Engineer: The target is acylphosphatase from Ligilactobacillus saerimneri: MSLWDKLRAKFALPADYELQTPNLPHFNPNAPIIRQECFFSGQVQGVGFRFQTAELAQQLSLTGWVKNLDDGRVQAVFQGPSDKIAFIKKALAQRPYIKITHITSRKLAVIPDEHVFEPRY

The starting minibinder is: SKEEIIRILIKNSPIIQYLVEQMEKNPGSEEIMKKVKEVMAILKQILEDATKDNYDEYFDSLLKKYDEIIKIDDYDEMLKKLKDLKKDF

Computed backbone of the complex, before any changes:
């Protein structure tokens, strides 16, 4: 029995929301590789947003990073196929506890040799 | 692995929010304070086990905050520290 199972069995905690792999659409193998900076506004800090972003980006093989800003927004930089970047923004908007009220985005120049997606602190 | 640690942090966030809500709804309750300490001790163990081979200043800082909360005996101080911890997520 895992420590998670012990915790759930012993205490009346809210159900873990499981990080379900979303039903992935067909991604276009010819989608252009882009780099996009995004700023997320709403209920996006203190709800695990940057960690959920990192997990989904890693599942999609996107590179870049995500960071909580002092003004309450979350900043993310995504690099990869444009359709996957569009998808991750939609998928994050559907996660429990996250409420995105506004996204601003701009394109950045693609950079070489970025291999990971990581949360920043 | 860092993937495992990220999944742990995602799961911790709603649990910490639940504990904050329980403390707010039950001011001064010794039973709730005991529950918070027990839950936080298990969360600390889970994160500690997952990070023992992957030292990182951020993870170490979280573990110290978990441990601090477990040791607090004042209800209002514990609630304040738990709310502050939630901001790390």
């Amino acid at each position: 029995m895992s420590l998670w199972d012990k915790l759930r069995a012993k205490f009346a905690l809210p159900a873990d929301y499981e990080l379900q792999t979303p039903n992935l659409p067909h991604f276009n193998p010819n989608a252009p590789i882009i780099r996009q900076e995004c700023f997320f506004s709403g209920q996006v800090q203190g709800v695990g947003f940057r960690f959920q972003t990192a997990e989904l980006a890693q599942q999609l093989s996107l590179t870049g990073w995500v960071k909580n800003l002092d003004d309450g927004r979350v900043q993310a930089v995504f690099q990869g196929p444009s359709d996957k970047i569009a998808f991750i923004k939609k998928a994050l908007a559907q996660r429990p506890y996250i409420k995105i009220t506004h996204i601003t985005s701009r394109k950045l120049a693609v950079i070489p040799d970025e291999h990971v997606f990581e949360p920043r602190y | 692995s860092k993937e495992e640690i990220i999944r742990i942090l995602i799961k911790n966030s709603p649990i910490i929010q639940y504990l904050v809500e329980q403390m707010e709804k039950n001011p001064g309750s010794e039973e709730i304070m005991k529950k918070v300490k027990e839950v936080m001790a298990i969360l600390k163990q889970i994160l500690e086990d997952a990070t023992k081979d992957n030292y990182d200043e951020y993870f170490d800082s979280l573990l110290k905050k978990y441990d601090e909360i477990i040791k607090i005996d004042d209800y209002d101080e514990m609630l304040k520290k738990l709310k502050d911890l939630k901001k790390d997520f």

How does it sit?

Analyst: All structures and binding effects here are computed estimates, untested by experiment. I mark target residues as such; the rest are the binder's. On helix 1, Ile6, Leu9 and Ile10 gather around target Phe51, joined by Tyr58 of helix 3 and the terminal Phe89. Helix 2 lies against target Leu3, Trp4, Leu7 and Phe11, while the binder's C-terminal end hydrogen-bonds to target Gly46, Gly48 and Arg50.

Engineer: Could D88L give the binder a tighter hold?

Analyst: No, the predicted hold stays similar, so the start remains the running best. This helix 4 position bonds to target Arg50 through its backbone, which leucine can also do.

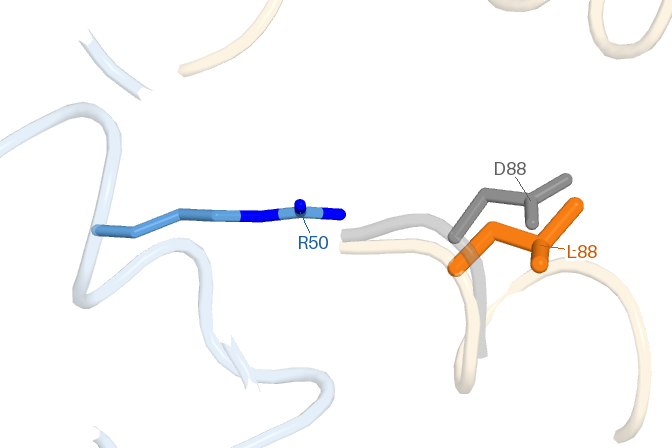
D88L beside target Arg50, with the old side chain gray, the new one orange and the target blue. Each close-up shows one of several predicted models, with close polar atoms joined by dashes; some don't hold up in repeat predictions, and the text doesn't count them.

Engineer: Label K11V/I42M/Y58W as gain, loss or neutral for binding.

Analyst: Neutral in prediction, and not kept. Val11 still touches target Trp4 and removes a like charge near target Arg8, while Met42 additionally reaches target Lys10. Trp58 loses the hydrogen bond to target Arg50 but stays against target Phe51 and Tyr121.

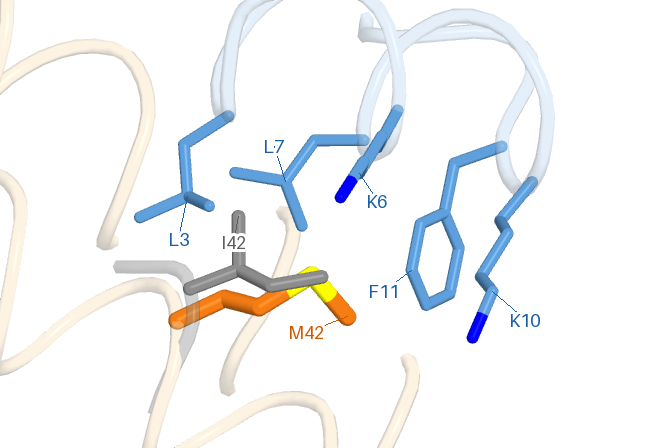
I42M among target Leu3, Leu7 and Lys10.

Engineer: Tell me if N12V/Y58T compromises binding.

Analyst: Yes, predicted binding is compromised. Position 12 only grazes target Trp4 either way, but Thr58 loses target Phe51 and Arg50. The missing ring is the likelier cause, though this pair doesn't isolate it.

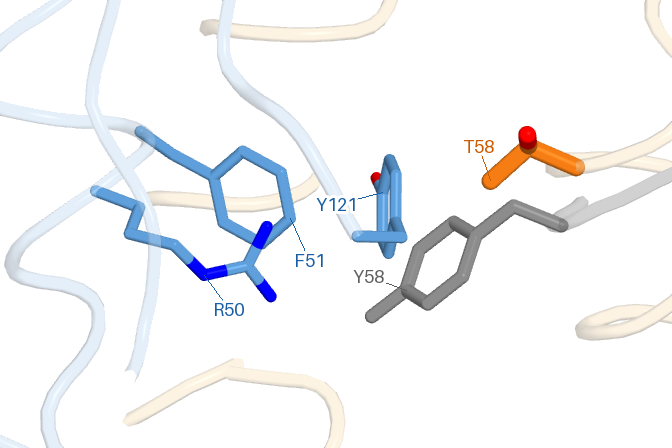
Y58T with target Arg50, Phe51 and Tyr121.

Engineer: Predict the consequence of S13A/Q17Y for target engagement.

Analyst: Probably stronger engagement, making this the running best. On helix 1, Ala13 trades a hydrogen bond to target Gly46 for contact with target Val47. Gln17 had no steady partner, whereas Tyr17 meets target Val47 and Tyr97. Covering these loop side chains may help, but neither substitution earns sole credit.

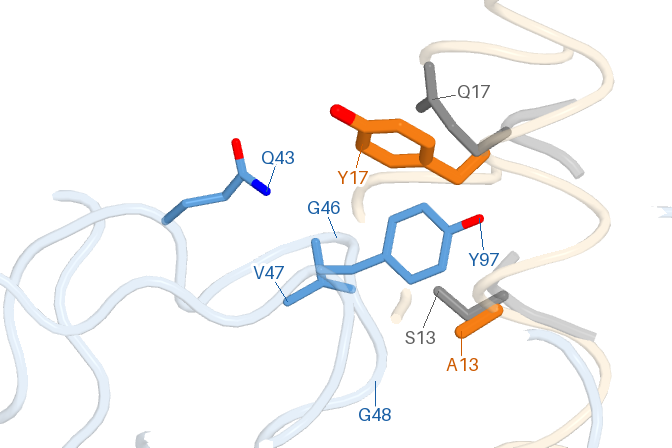
S13A/Q17Y near target Gly46, Val47 and Tyr97.

Engineer: Could E38D tighten the hold?

Analyst: No, the modeled hold is similar, and Glu38 stays. The shorter aspartate on helix 2 still touches target Phe11 but loses the salt bridge to target Lys10, suggesting that bridge contributes little.

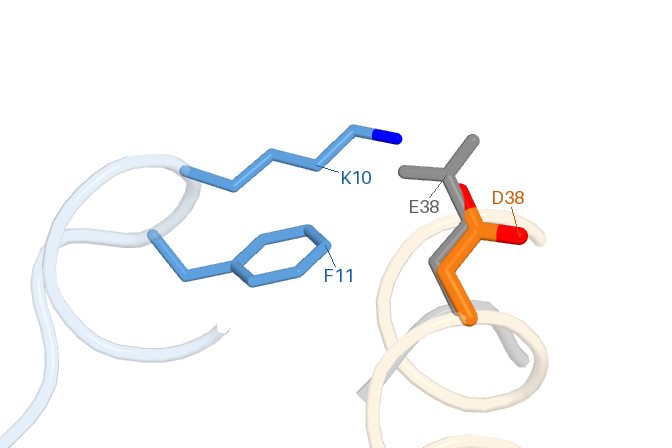
E38D beside target Lys10 and Phe11.

Engineer: Is Y58Q a gain, a loss or neutral?

Analyst: A predicted loss. Glutamine keeps target Tyr121 but gives up target Phe51 and Arg50. Since the tolerated tryptophan mutant also lacks the hydrogen bond, aromatic packing seems to be what matters.

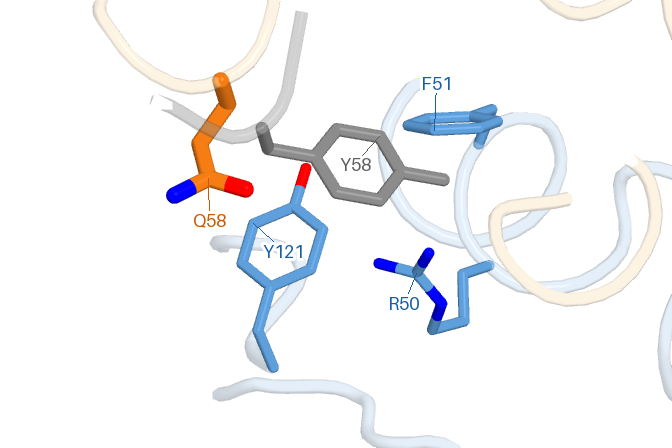
Y58Q with target Arg50, Phe51 and Tyr121.

Engineer: Does I10F/D49P/K86I compromise binding?

Analyst: Yes, severely in the prediction. Ile10 fits among target Leu19, Phe51, Gln52 and Glu55; of these, the bulkier Phe10 retains only Phe51, and neighboring helix 1 contacts disappear. Pro49 may distort helix 2, and Ile86 only brushes target Gly46, so the blame can't be divided.

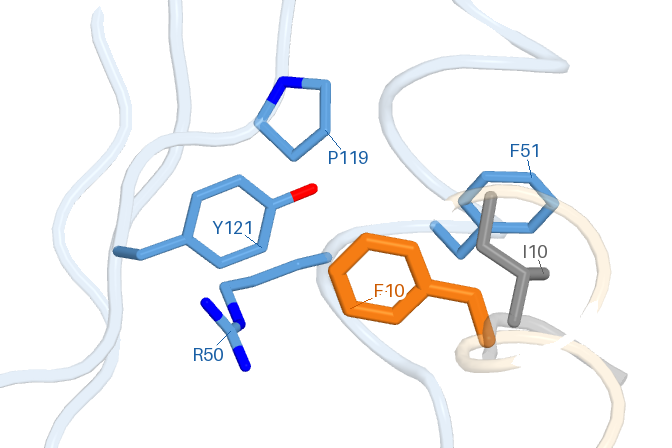
I10F near target Arg50, Phe51 and Tyr121, with the old binder laid onto the new pose.

Engineer: What would F89L do to engagement?

Analyst: Probably no change, so Phe89 stays. Leucine loses packing against target Gly46 and Phe51 but preserves the backbone hydrogen bond to target Gly48. The terminal ring appears dispensable.

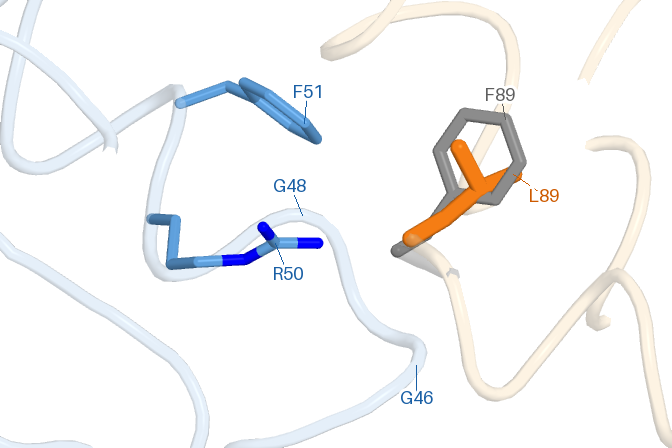
F89L beside target Gly46, Gly48 and Phe51.

Engineer: Could Y17L give a tighter hold?

Analyst: No, a similar hold is expected, and it isn't adopted. Leucine lets go of target Val47 but keeps target Tyr97, which may be enough.

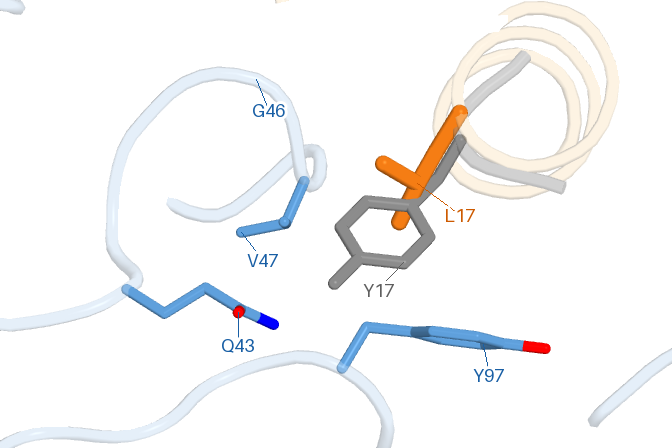
Y17L near target Val47 and Tyr97.

Engineer: Label I10L/E38D as gain, loss or neutral.

Analyst: A computed loss. Asp38 again drops its salt bridge, but was neutral alone, which points to Leu10. Leucine touches the same four target residues as isoleucine, so the contacts don't explain it; the different branching may fit less well.

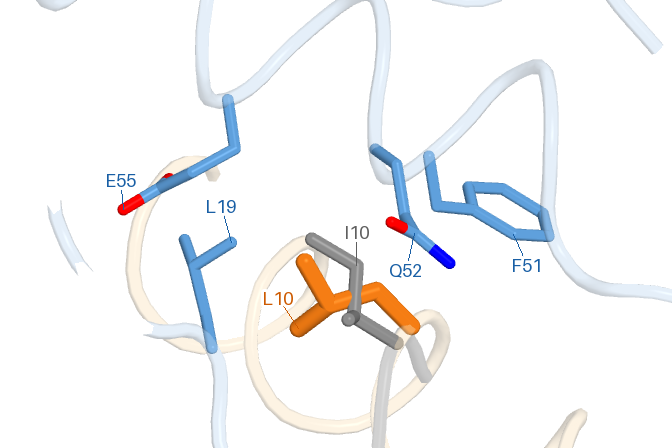
I10L among target Leu19, Phe51, Gln52 and Glu55.

Engineer: Tell me if P14N compromises binding.

Analyst: It doesn't; predicted binding strengthens, and this becomes the running best. Asn14 keeps proline's contacts with target Tyr17 and Tyr97 and adds a hydrogen bond to the backbone of target Asp16. That bond may help, as may freeing helix 1 of a proline.

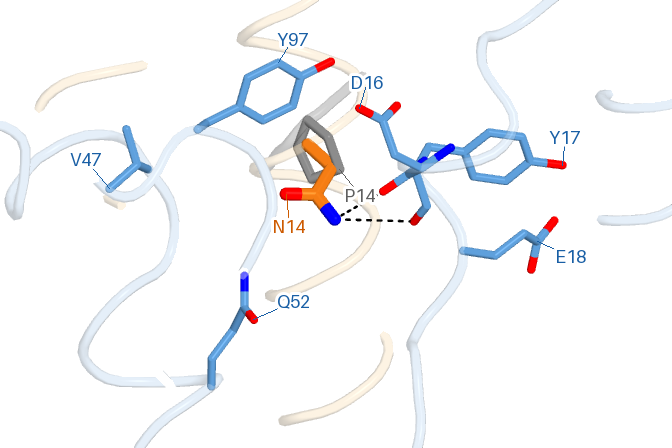
P14N with target Asp16, Tyr17 and Tyr97.

Engineer: Predict the consequence of R7I/L9V/L43W.

Analyst: Probably far weaker engagement. Ile7 and Val9 keep target Leu19 and Phe51, respectively. On helix 2, Trp43 touches target Leu7 as well as Trp4, but Ile8 and Ile46 both lose target Trp4. The large ring may crowd that patch, though the other substitutions could contribute.

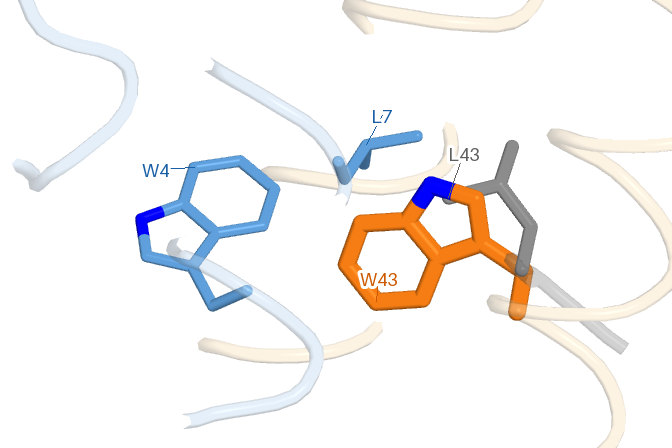
L43W against target Trp4 and Leu7.

Engineer: Could Y17R/E31A/V39I tighten the hold?

Analyst: Yes, a tighter hold is predicted, giving a new running best. Arg17 keeps target Tyr97 but loses target Val47 and a hydrogen bond to target Gln43. On helix 2, position 31 has no steady contact either way, and Ile39 meets target Leu7 and Phe11 as valine did. Elsewhere, Lys2 and Glu38 gain salt bridges to target Glu118 and Lys10, and Tyr18 bonds to the backbone of target Ala12. No single substitution can be credited.

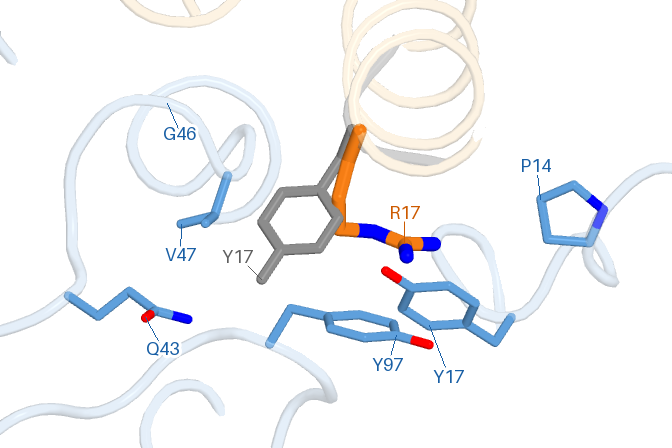
Y17R near target Gln43, Val47 and Tyr97.

Engineer: Is R17F/Y18F/F89W a gain, a loss or neutral?

Analyst: A large predicted loss. Phe17 and Trp89 add contacts on the target loop around Gly46, yet Lys86 loses its hydrogen bond and packing there. Phe18, lacking a hydroxyl, loses the bond to target Ala12. Extra bulk may be a poor exchange for these polar contacts.

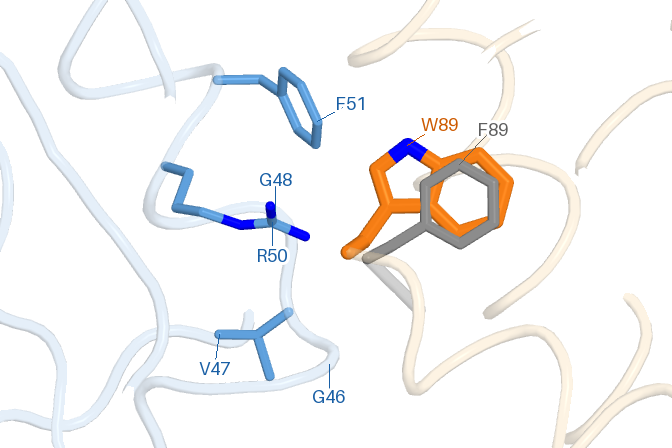
F89W beside target Gly46, Gly48 and Phe51.

Engineer: Does K87H compromise binding?

Analyst: No, modeled binding is intact, and the running best stands. Either residue on helix 4 only skims the target. Phe89 loses its backbone bond to target Gly48 without evident cost.

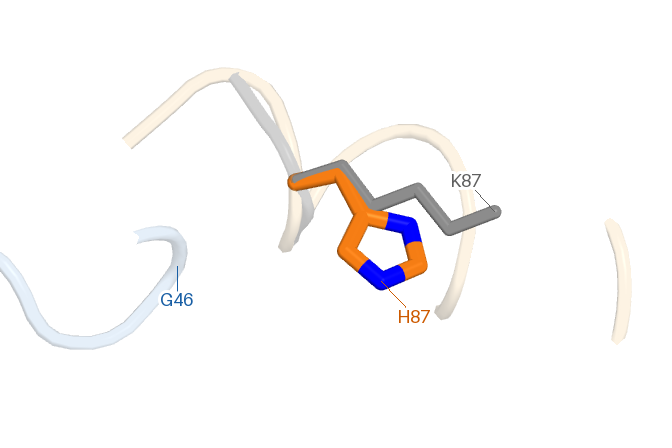
K87H near target Gly46.

Engineer: How would I6K/R17L affect engagement?

Analyst: Probably far weaker engagement. Lys6 leaves isoleucine's seat on target Phe51, Glu55 and Pro119, instead touching target Ala54 and bonding to target Gln58. Leu17 keeps target Tyr97 and was tolerated earlier, so I suspect the charge placed at a hydrophobic site, though losing Arg17 may also matter.

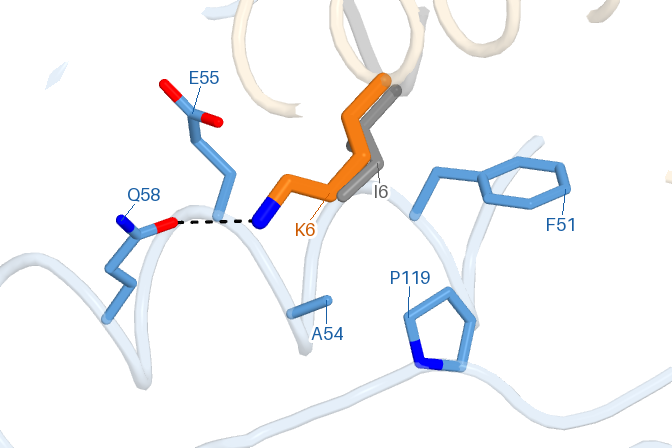
I6K among target Phe51, Ala54, Gln58 and Pro119.

Engineer: Could I39Y/F59V/K86T give a tighter hold?

Analyst: No, a much looser hold is predicted. Tyr39 gains target Leu13 and a bond to the backbone of target Ala12, but Tyr18 loses those same contacts, suggesting competition. Val59 on helix 3 no longer reaches target Tyr121, and Thr86 loses the bond to target Gly46. Any of these could contribute.

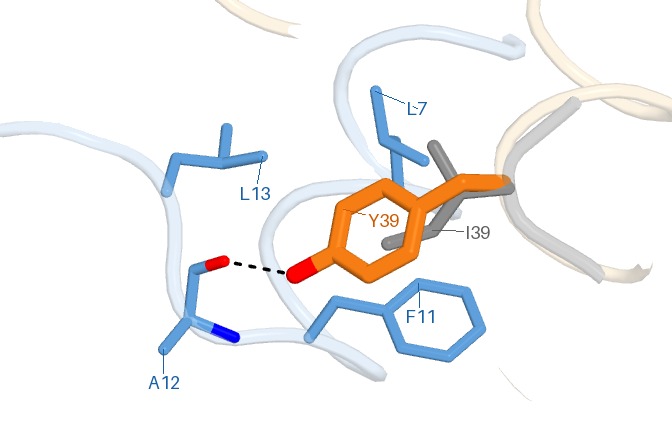
I39Y with target Leu7, Phe11, Ala12 and Leu13.

Engineer: Which design is best overall?

Analyst: The one carrying S13A/P14N/Q17R/E31A/V39I, predicted to bind far better than the start, with a confidently modeled interface: SKEEIIRILIKNANIIRYLVEQMEKNPGSEAIMKKVKEIMAILKQILEDATKDNYDEYFDSLLKKYDEIIKIDDYDEMLKKLKDLKKDF

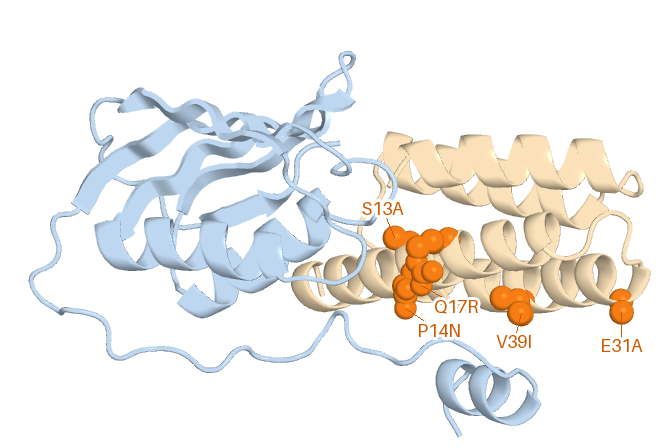
The final complex, with the target pale blue, the binder pale orange and side chains that differ from the start as orange spheres.

Engineer: What does this target want from a binder?

Analyst: The predictions favor hydrophobic cover for target Phe51, with isoleucine at binder positions 6 and 10 and an aromatic ring at 58. They favor medium aliphatic side chains at 8, 39, 43 and 46 along the target's N-terminal helix, and asparagine over proline at 14. Position 17 reaches target Tyr97 with varied side chains, while 38 and 87 to 89 tolerate some change. Tyr18 and Lys86, which bond to the target backbone, look worth keeping. Avoid a nonaromatic residue at 58 and, judging only from combined mutants, charge at 6 or large rings at 10, 39, 43 and 89.